The surface this nanobody covered was a patch of helices and neighbouring loops on a CoA binding domain-containing protein from Lipomyces. It offered a mix of charged side chains, hydrophobic ones and exposed backbone.

Here is the target: MITVTHQSTCSEIQRRFCRSATDYPGFSFHFSITCLQYSKISIMSIEPLRQFFSARAYAVVGASPDPTKYGNKVLKWYIDHKLPATGINPREVVIYGVQSLPSVSALLNESGAEHISVSVITPPRVSKMLLKEINELGDKVKGVWFQPGSFDDATLDAARDGLNVIAGGRCVLVEGENGLRAVANL

And here is the starting nanobody: QVQLQESGGGLVQSGGSLRLSCAASRNISRLQIMGWYRQAPGNQRELVASISNDGSTSYVDSVKGRFTISRDIAENTVYLQMNSLNPEDTAVYYCKGFSFTDGDMDSYWGKGTQVTVSS

Numbering runs sequentially along each chain, without an antibody scheme. Every structure and binding outcome you will meet was estimated by computation, and none was measured.

At the outset, the binder's Ile33 in CDR1, Leu47 in the framework and Phe98 in CDR3 gathered around the target's Val174. CDR2 touched target Gly168 and Glu175, while CDR3 also reached target Lys69, Tyr70 and Pro148. A script chose the substitutions, and each mutant was built on, and compared with, the current lead.

## Mutant 1

For the variant carrying p.Asp54Gly and p.Asp104Asn, the predicted verdict was a greatly improved binder. In CDR2, Asp54 had rested against target Gly168, whereas glycine made no lasting contact. In CDR3, Asp104's salt bridge to target Lys69 became a hydrogen bond from asparagine. Two negative charges were gone, but the contacts alone did not explain the gain. The pair became the current lead.

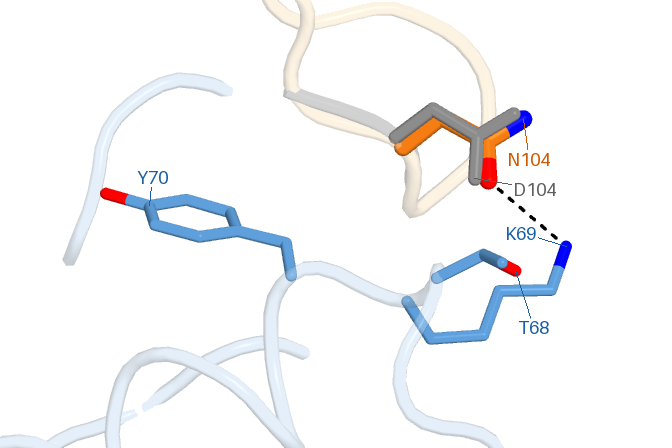
Here p.Asp104Asn is shown beside target Thr68, Lys69 and Tyr70, with the old side chain gray, the new one orange and target residues blue. Here and below, any dashes link polar atoms that lie close in one sampled model; the text follows the consensus of the predictions, so the two can differ.

## Mutant 2

The predicted outcome of p.Ser56Tyr with p.Gly103Met was a gain in binding. Ser56 in CDR2 had simply leaned on target Arg170; the longer tyrosine also hydrogen-bonded to it and reached target Glu175. Met103 in CDR3 kept glycine's backbone hydrogen bond to target Tyr70 and laid its side chain across target Ile121, Thr122 and Pro123. The binder's Ser52 lost its hold on target Gly168 and Gly169. Either substitution could have supplied the gain, and both were carried forward.

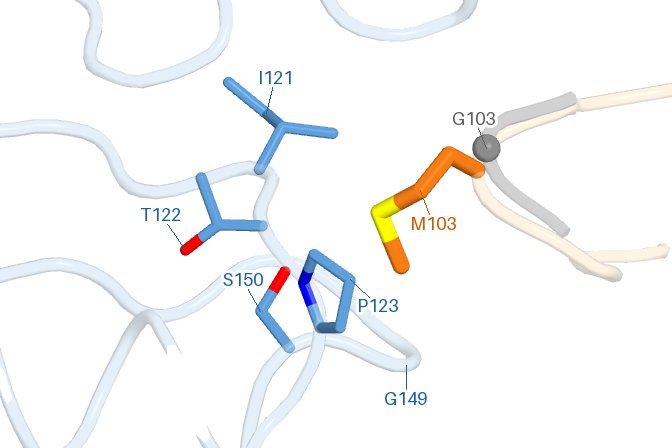
The p.Gly103Met substitution is shown with target Ile121, Thr122, Pro123, Gly149 and Ser150.

## Mutant 3

For the p.Thr57Leu variant, computed affinity held steady. Neither residue at this CDR2 position kept in touch with the target, so the extra hydrophobic bulk presumably had nothing to cover. The current lead stayed.

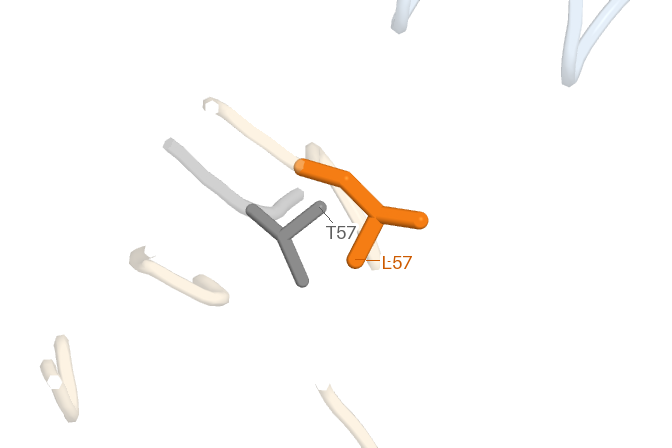
The p.Thr57Leu substitution is shown with no target residue close enough to draw.

## Mutant 4

Modelled binding with p.Tyr56Ser and p.Phe100Tyr worsened. Ser56 gave up target Arg170 and Glu175 and settled against target Met44. Tyr100 in CDR3 met the same target residues as phenylalanine: Tyr70, Pro148 and Cys171. Elsewhere, the binder's Thr57 and Ser58 gained hydrogen bonds, while its Met105 left target Leu173. The cost may have come from the lost arginine contact or from a hydroxyl in a largely nonpolar site. Neither substitution was kept.

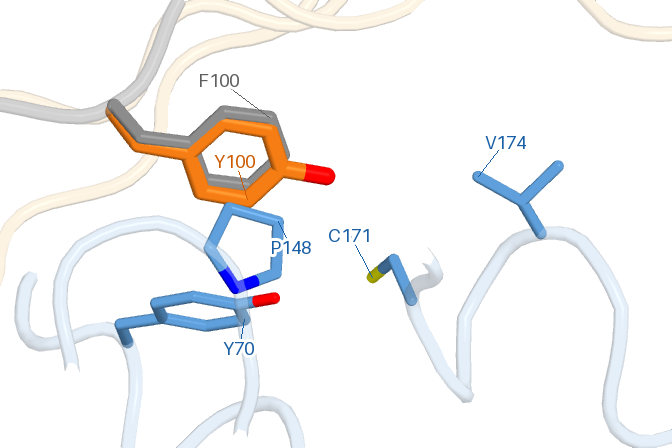
The p.Phe100Tyr substitution is shown with target Tyr70, Pro148, Cys171 and Val174.

## Mutant 5

On p.Ser50Met with p.Ser52Pro, the computed call was much worse. Both CDR2 serines had only grazed the target. Met50 now pressed on target Val174 and Glu175, and Pro52 on target Gly169. But the binder lost Tyr56's hydrogen bond to target Arg170, Ser58's contact with target Glu175 and Tyr59's backbone bond to target Asn178. Added bulk or proline's rigidity may have unseated the loop, and the pair was dropped.

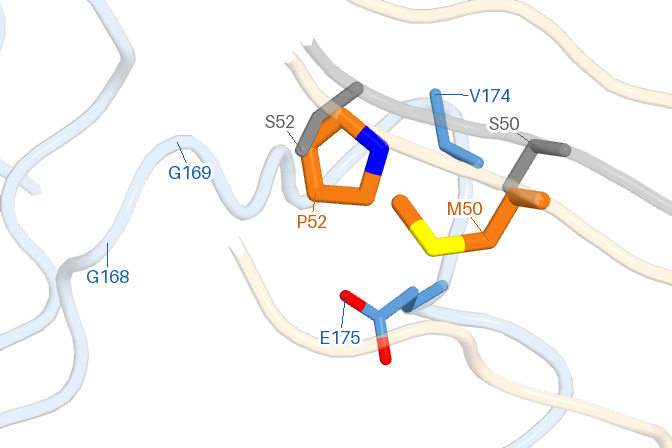
The p.Ser50Met and p.Ser52Pro substitutions are shown with target Gly168, Gly169, Val174 and Glu175.

## Mutant 6

The variant with p.Ser52Asp and p.Tyr59Ala was predicted to be a severely impaired binder. Asp52, like serine, only brushed target Gly168 and Gly169, which offered its charge no partner. Ala59 in CDR2 lost the backbone hydrogen bond to target Asn178, so the tyrosine side chain may have helped position that backbone. The binder's Ser58 and Met105 also lost packing. The blame could not be divided, and the current lead stood.

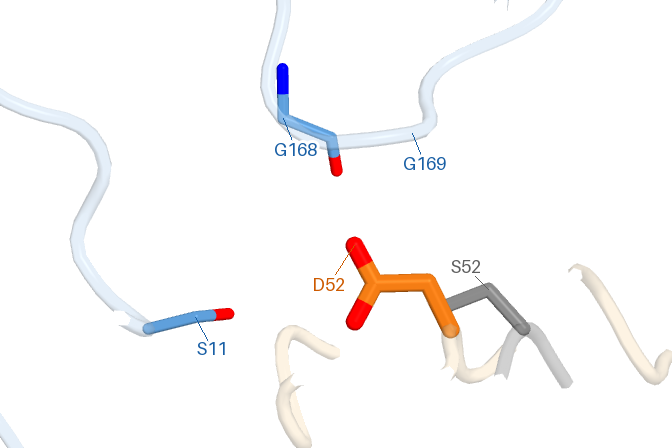
The p.Ser52Asp substitution is shown with target Ser11, Gly168 and Gly169.

## Mutant 7

The expected outcome of p.Ser58Gln with p.Asn104Phe was a loss of binding. Gln58 in CDR2 kept serine's contact with target Glu175 and added a hydrogen bond to target Asn178. Asn104 had by now been only skimming the target, whereas phenylalanine lay against target Thr68 and Lys69. The binder's Met105 came away from target Leu173. The new contacts looked attractive and did not explain the loss; both substitutions were discarded.

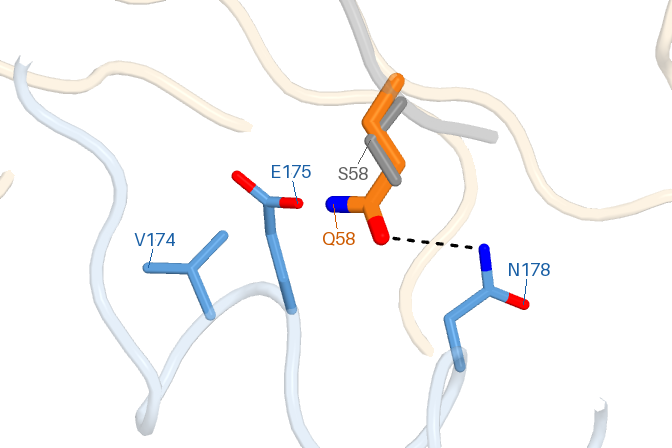
The p.Ser58Gln substitution is shown with target Val174, Glu175 and Asn178.

## Mutant 8

For the p.Ser52Lys variant, predicted affinity declined sharply. Lysine pressed on target Gly169, which serine had scarcely reached. The binder's Tyr56 abandoned target Arg170 for target Ile43, and its Ser58 left target Glu175, although its Met105 gained packing on target Lys73. This time a single substitution was responsible. A long, positive side chain near the target's arginine probably disturbed the seating of CDR2. Serine stayed.

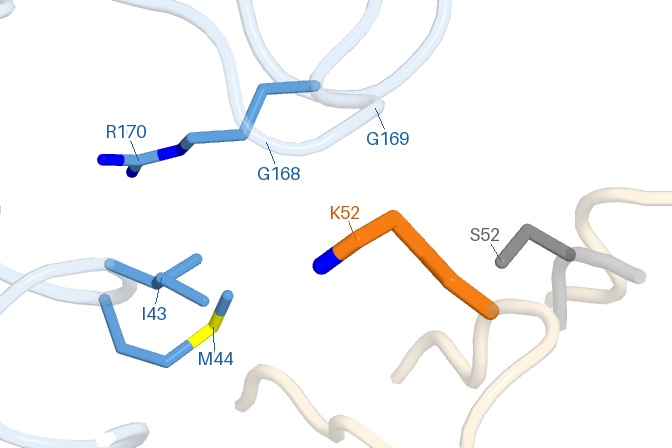
The p.Ser52Lys substitution is shown with target Ile43, Met44, Gly168, Gly169 and Arg170.

## Mutant 9

Computed binding with p.Phe98Tyr and p.Met103Gly worsened. Tyr98 still sat on target Val174, but brought a polar hydroxyl to that hydrophobic contact. Gly103 kept the backbone bond to target Tyr70 while giving up methionine's contacts with target Ile121, Thr122 and Pro123. This mutant alone could not tell us which mattered, and it was set aside.

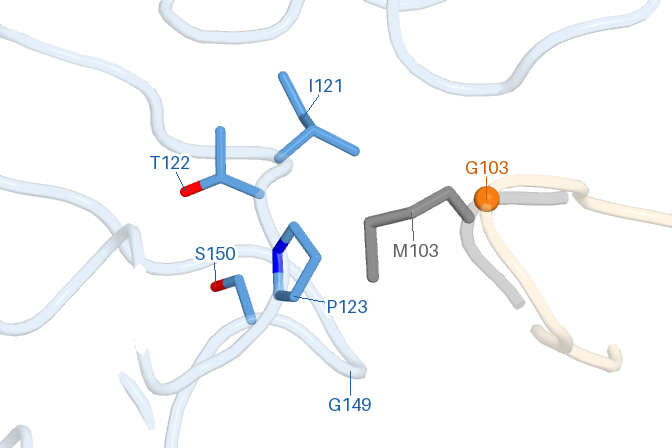
The p.Met103Gly substitution is shown with target Ile121, Thr122, Pro123, Gly149 and Ser150.

## Mutant 10

On p.Ser52Thr, the modelled call was better. Threonine still touched target Gly168 and Gly169 only lightly, and now grazed target Arg170 too. Meanwhile the binder's Ile33 gained contact with target Cys171. Unlike proline, aspartate or lysine, threonine preserved a small, neutral side chain with a hydroxyl, and its extra methyl may have settled the loop without crowding it. This became the current lead.

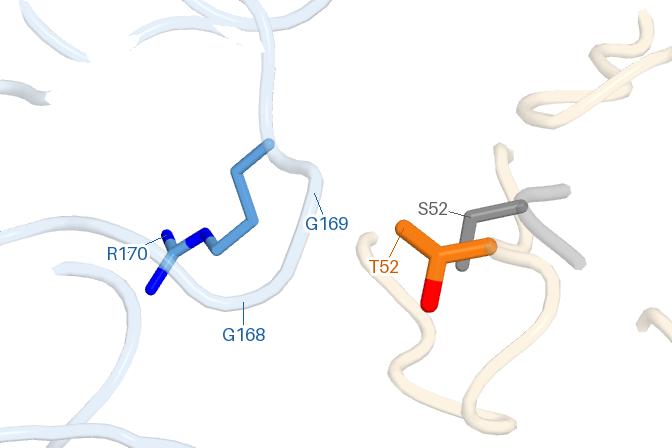
The p.Ser52Thr substitution is shown with target Gly168, Gly169 and Arg170.

## Mutant 11

For the p.Asn104Asp variant, the predicted verdict was an equivalent binder. Aspartate restored the salt bridge to target Lys69, where asparagine had made only glancing contact, and the binder's Met103 picked up target Gly149. Salt bridges often repay little more than the cost of shedding water, which may have applied here. Looking back, this suggested that p.Asp54Gly had driven the first mutant's gain, though the background had since changed. Asn104 remained.

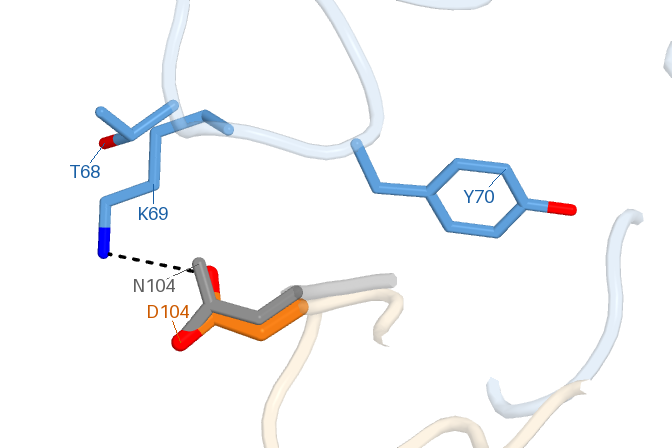
The p.Asn104Asp substitution is shown with target Thr68, Lys69 and Tyr70.

## Mutant 12

The computed outcome of p.Tyr56Gln with p.Ser58Tyr was a large loss of binding. Gln56 lost tyrosine's packing and hydrogen bond with target Arg170 and merely brushed other residues. Tyr58 kept target Glu175 and added packing and a hydrogen bond at target Asn178. However, the nanobody shifted on the target, breaking the binder's Ile33 contact with target Cys171 and its Tyr59 bond to target Asn178. Moving the large ring along CDR2 apparently spoiled the fit, and the current lead was unchanged.

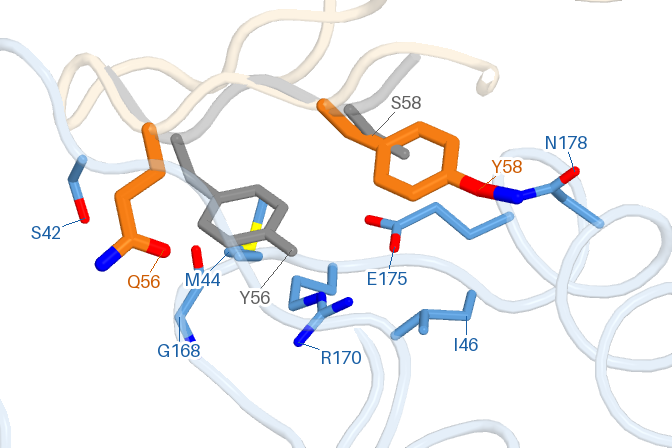
The p.Tyr56Gln and p.Ser58Tyr substitutions are shown with nearby target residues including Met44, Arg170, Glu175 and Asn178.

## Mutant 13

For the p.Met103Gly variant, expected affinity held steady. The packing on target Ile121, Thr122 and Pro123 vanished, while the backbone bond to target Tyr70 survived. So methionine's side chain seemed dispensable. By inference, that pointed to Tyr56 for the gain in mutant 2 and Tyr98 for the loss in mutant 9, although both preceded Thr52. The current lead kept Met103.

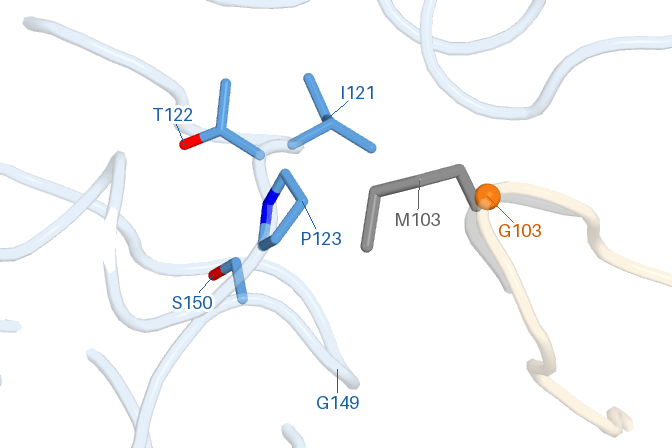
The p.Met103Gly substitution is shown beside target Ile121, Thr122, Pro123, Gly149 and Ser150.

## Mutant 14

Predicted binding with p.Tyr56Thr and p.Met103Ile worsened. Thr56 still touched target Arg170, but without the hydrogen bond. Ile103 retained the backbone bond to target Tyr70 and lost methionine's packing, while the binder's Asp102 moved against target Pro123. Since glycine had been tolerated at 103, lost packing was an unlikely cause; the shorter residue at 56 or isoleucine's branching was more plausible. Neither was adopted.

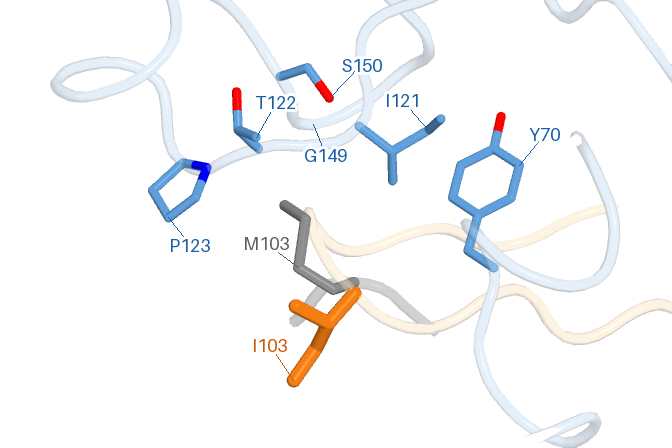
The p.Met103Ile substitution is shown with target Tyr70, Ile121, Thr122, Pro123, Gly149 and Ser150.

## Mutant 15

On p.Phe98Val, the computed call was worse. Phenylalanine had covered target Val174, whereas valine made no stable contact, and the binder's Ile33 also slipped off target Cys171. Being hydrophobic was apparently not enough without the ring's reach. Phe98 stayed.

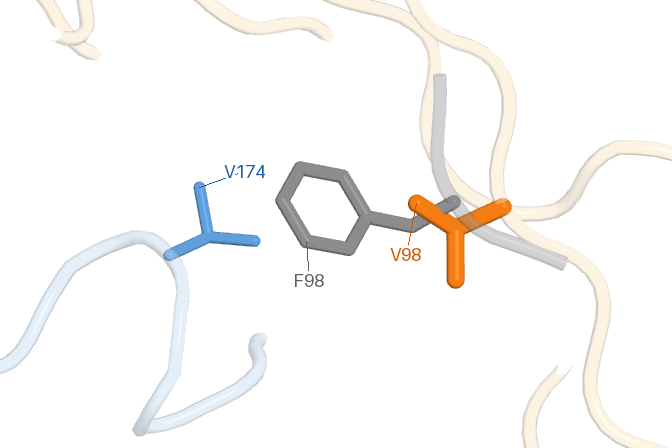
The p.Phe98Val substitution is shown with target Val174.

## Mutant 16

The variant with p.Tyr56Pro and p.Ser58Gly was predicted to be an equivalent binder. Pro56 exchanged target Arg170 for packing on target Met44, and Gly58 left target Glu175, only skimming that same methionine. The binder's Thr52 also met target Met44, and its Thr57 formed backbone-to-backbone hydrogen bonds with target Ser42 and Met44. CDR2 seemed to have found another grip that compensated for the old one. The current lead was retained.

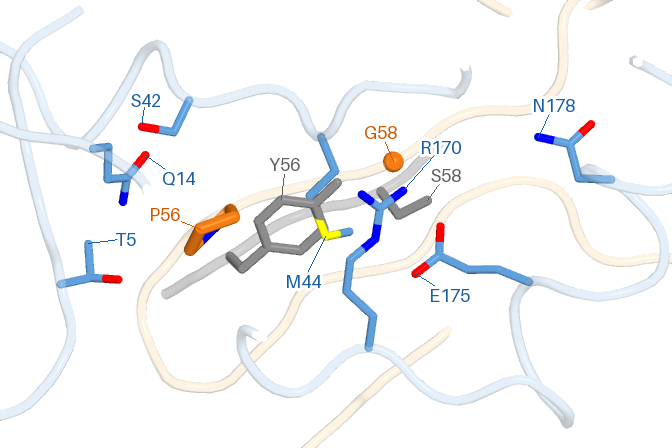
The p.Tyr56Pro and p.Ser58Gly substitutions are shown with target residues including Ser42, Met44, Arg170 and Glu175.

## Mutant 17

The modelled outcome of p.Phe98His with p.Phe100Leu was a large loss of binding. His98 still met target Val174, but with a smaller, more polar ring. Leu100 kept target Tyr70 and Pro148 and lost target Cys171. The nanobody shifted, bringing its Thr52 onto target Gly169 and its Met105 onto target Pro148, while its Met103 left target Pro123. Replacing both phenylalanines probably weakened the hydrophobic centre of the interface, and the pair was dropped.

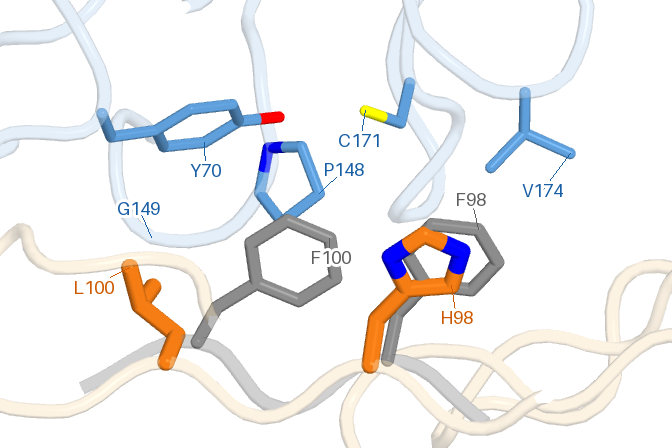
The p.Phe98His and p.Phe100Leu substitutions are shown with target Tyr70, Pro148, Gly149, Cys171 and Val174.

## What this target wanted

The best design overall was mutant 10, carrying p.Ser52Thr, p.Asp54Gly, p.Ser56Tyr, p.Gly103Met and p.Asp104Asn. It was predicted to bind far better than the start, with a confidently modelled interface.

Here is its sequence: QVQLQESGGGLVQSGGSLRLSCAASRNISRLQIMGWYRQAPGNQRELVASITNGGYTSYVDSVKGRFTISRDIAENTVYLQMNSLNPEDTAVYYCKGFSFTDMNMDSYWGKGTQVTVSS

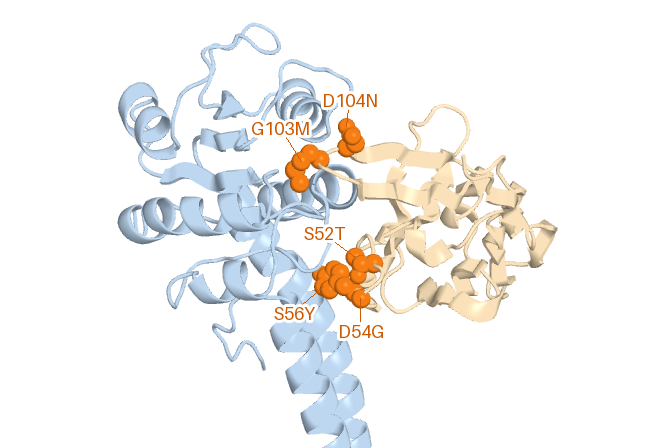
The whole final complex is shown with the target pale blue, the binder pale orange and side chains that differ from the start as orange spheres.

The predictions favored a hydrophobic centre, with the binder's Ile33, Leu47 and Phe98 around target Val174, and its Phe100 against target Tyr70, Pro148 and Cys171. Every mutant replacing either phenylalanine fared worse, though only position 98 was changed alone.

In the binder's CDR2, they favored a small, neutral residue at 52, ideally threonine, and probably glycine at 54. Tyr56 held target Arg170, Ser58 sat against target Glu175, and Tyr59's backbone bonded to target Asn178. Proline at 56 with glycine at 58 offered a comparable alternative.

In CDR3, the backbones of binder residues 103 and 105 bonded to target Tyr70 and Lys73, with Met105 packing on both. Methionine or glycine served at 103, and asparagine or aspartate at 104.

The predictions argued against lysine at binder position 52 and a small side chain at 98. From paired substitutions, they also cast doubt on aspartate or proline at 52, bulk at 50 or 58, and polar rings at 98. Above all, they favored keeping the existing contacts seated over simply adding new ones.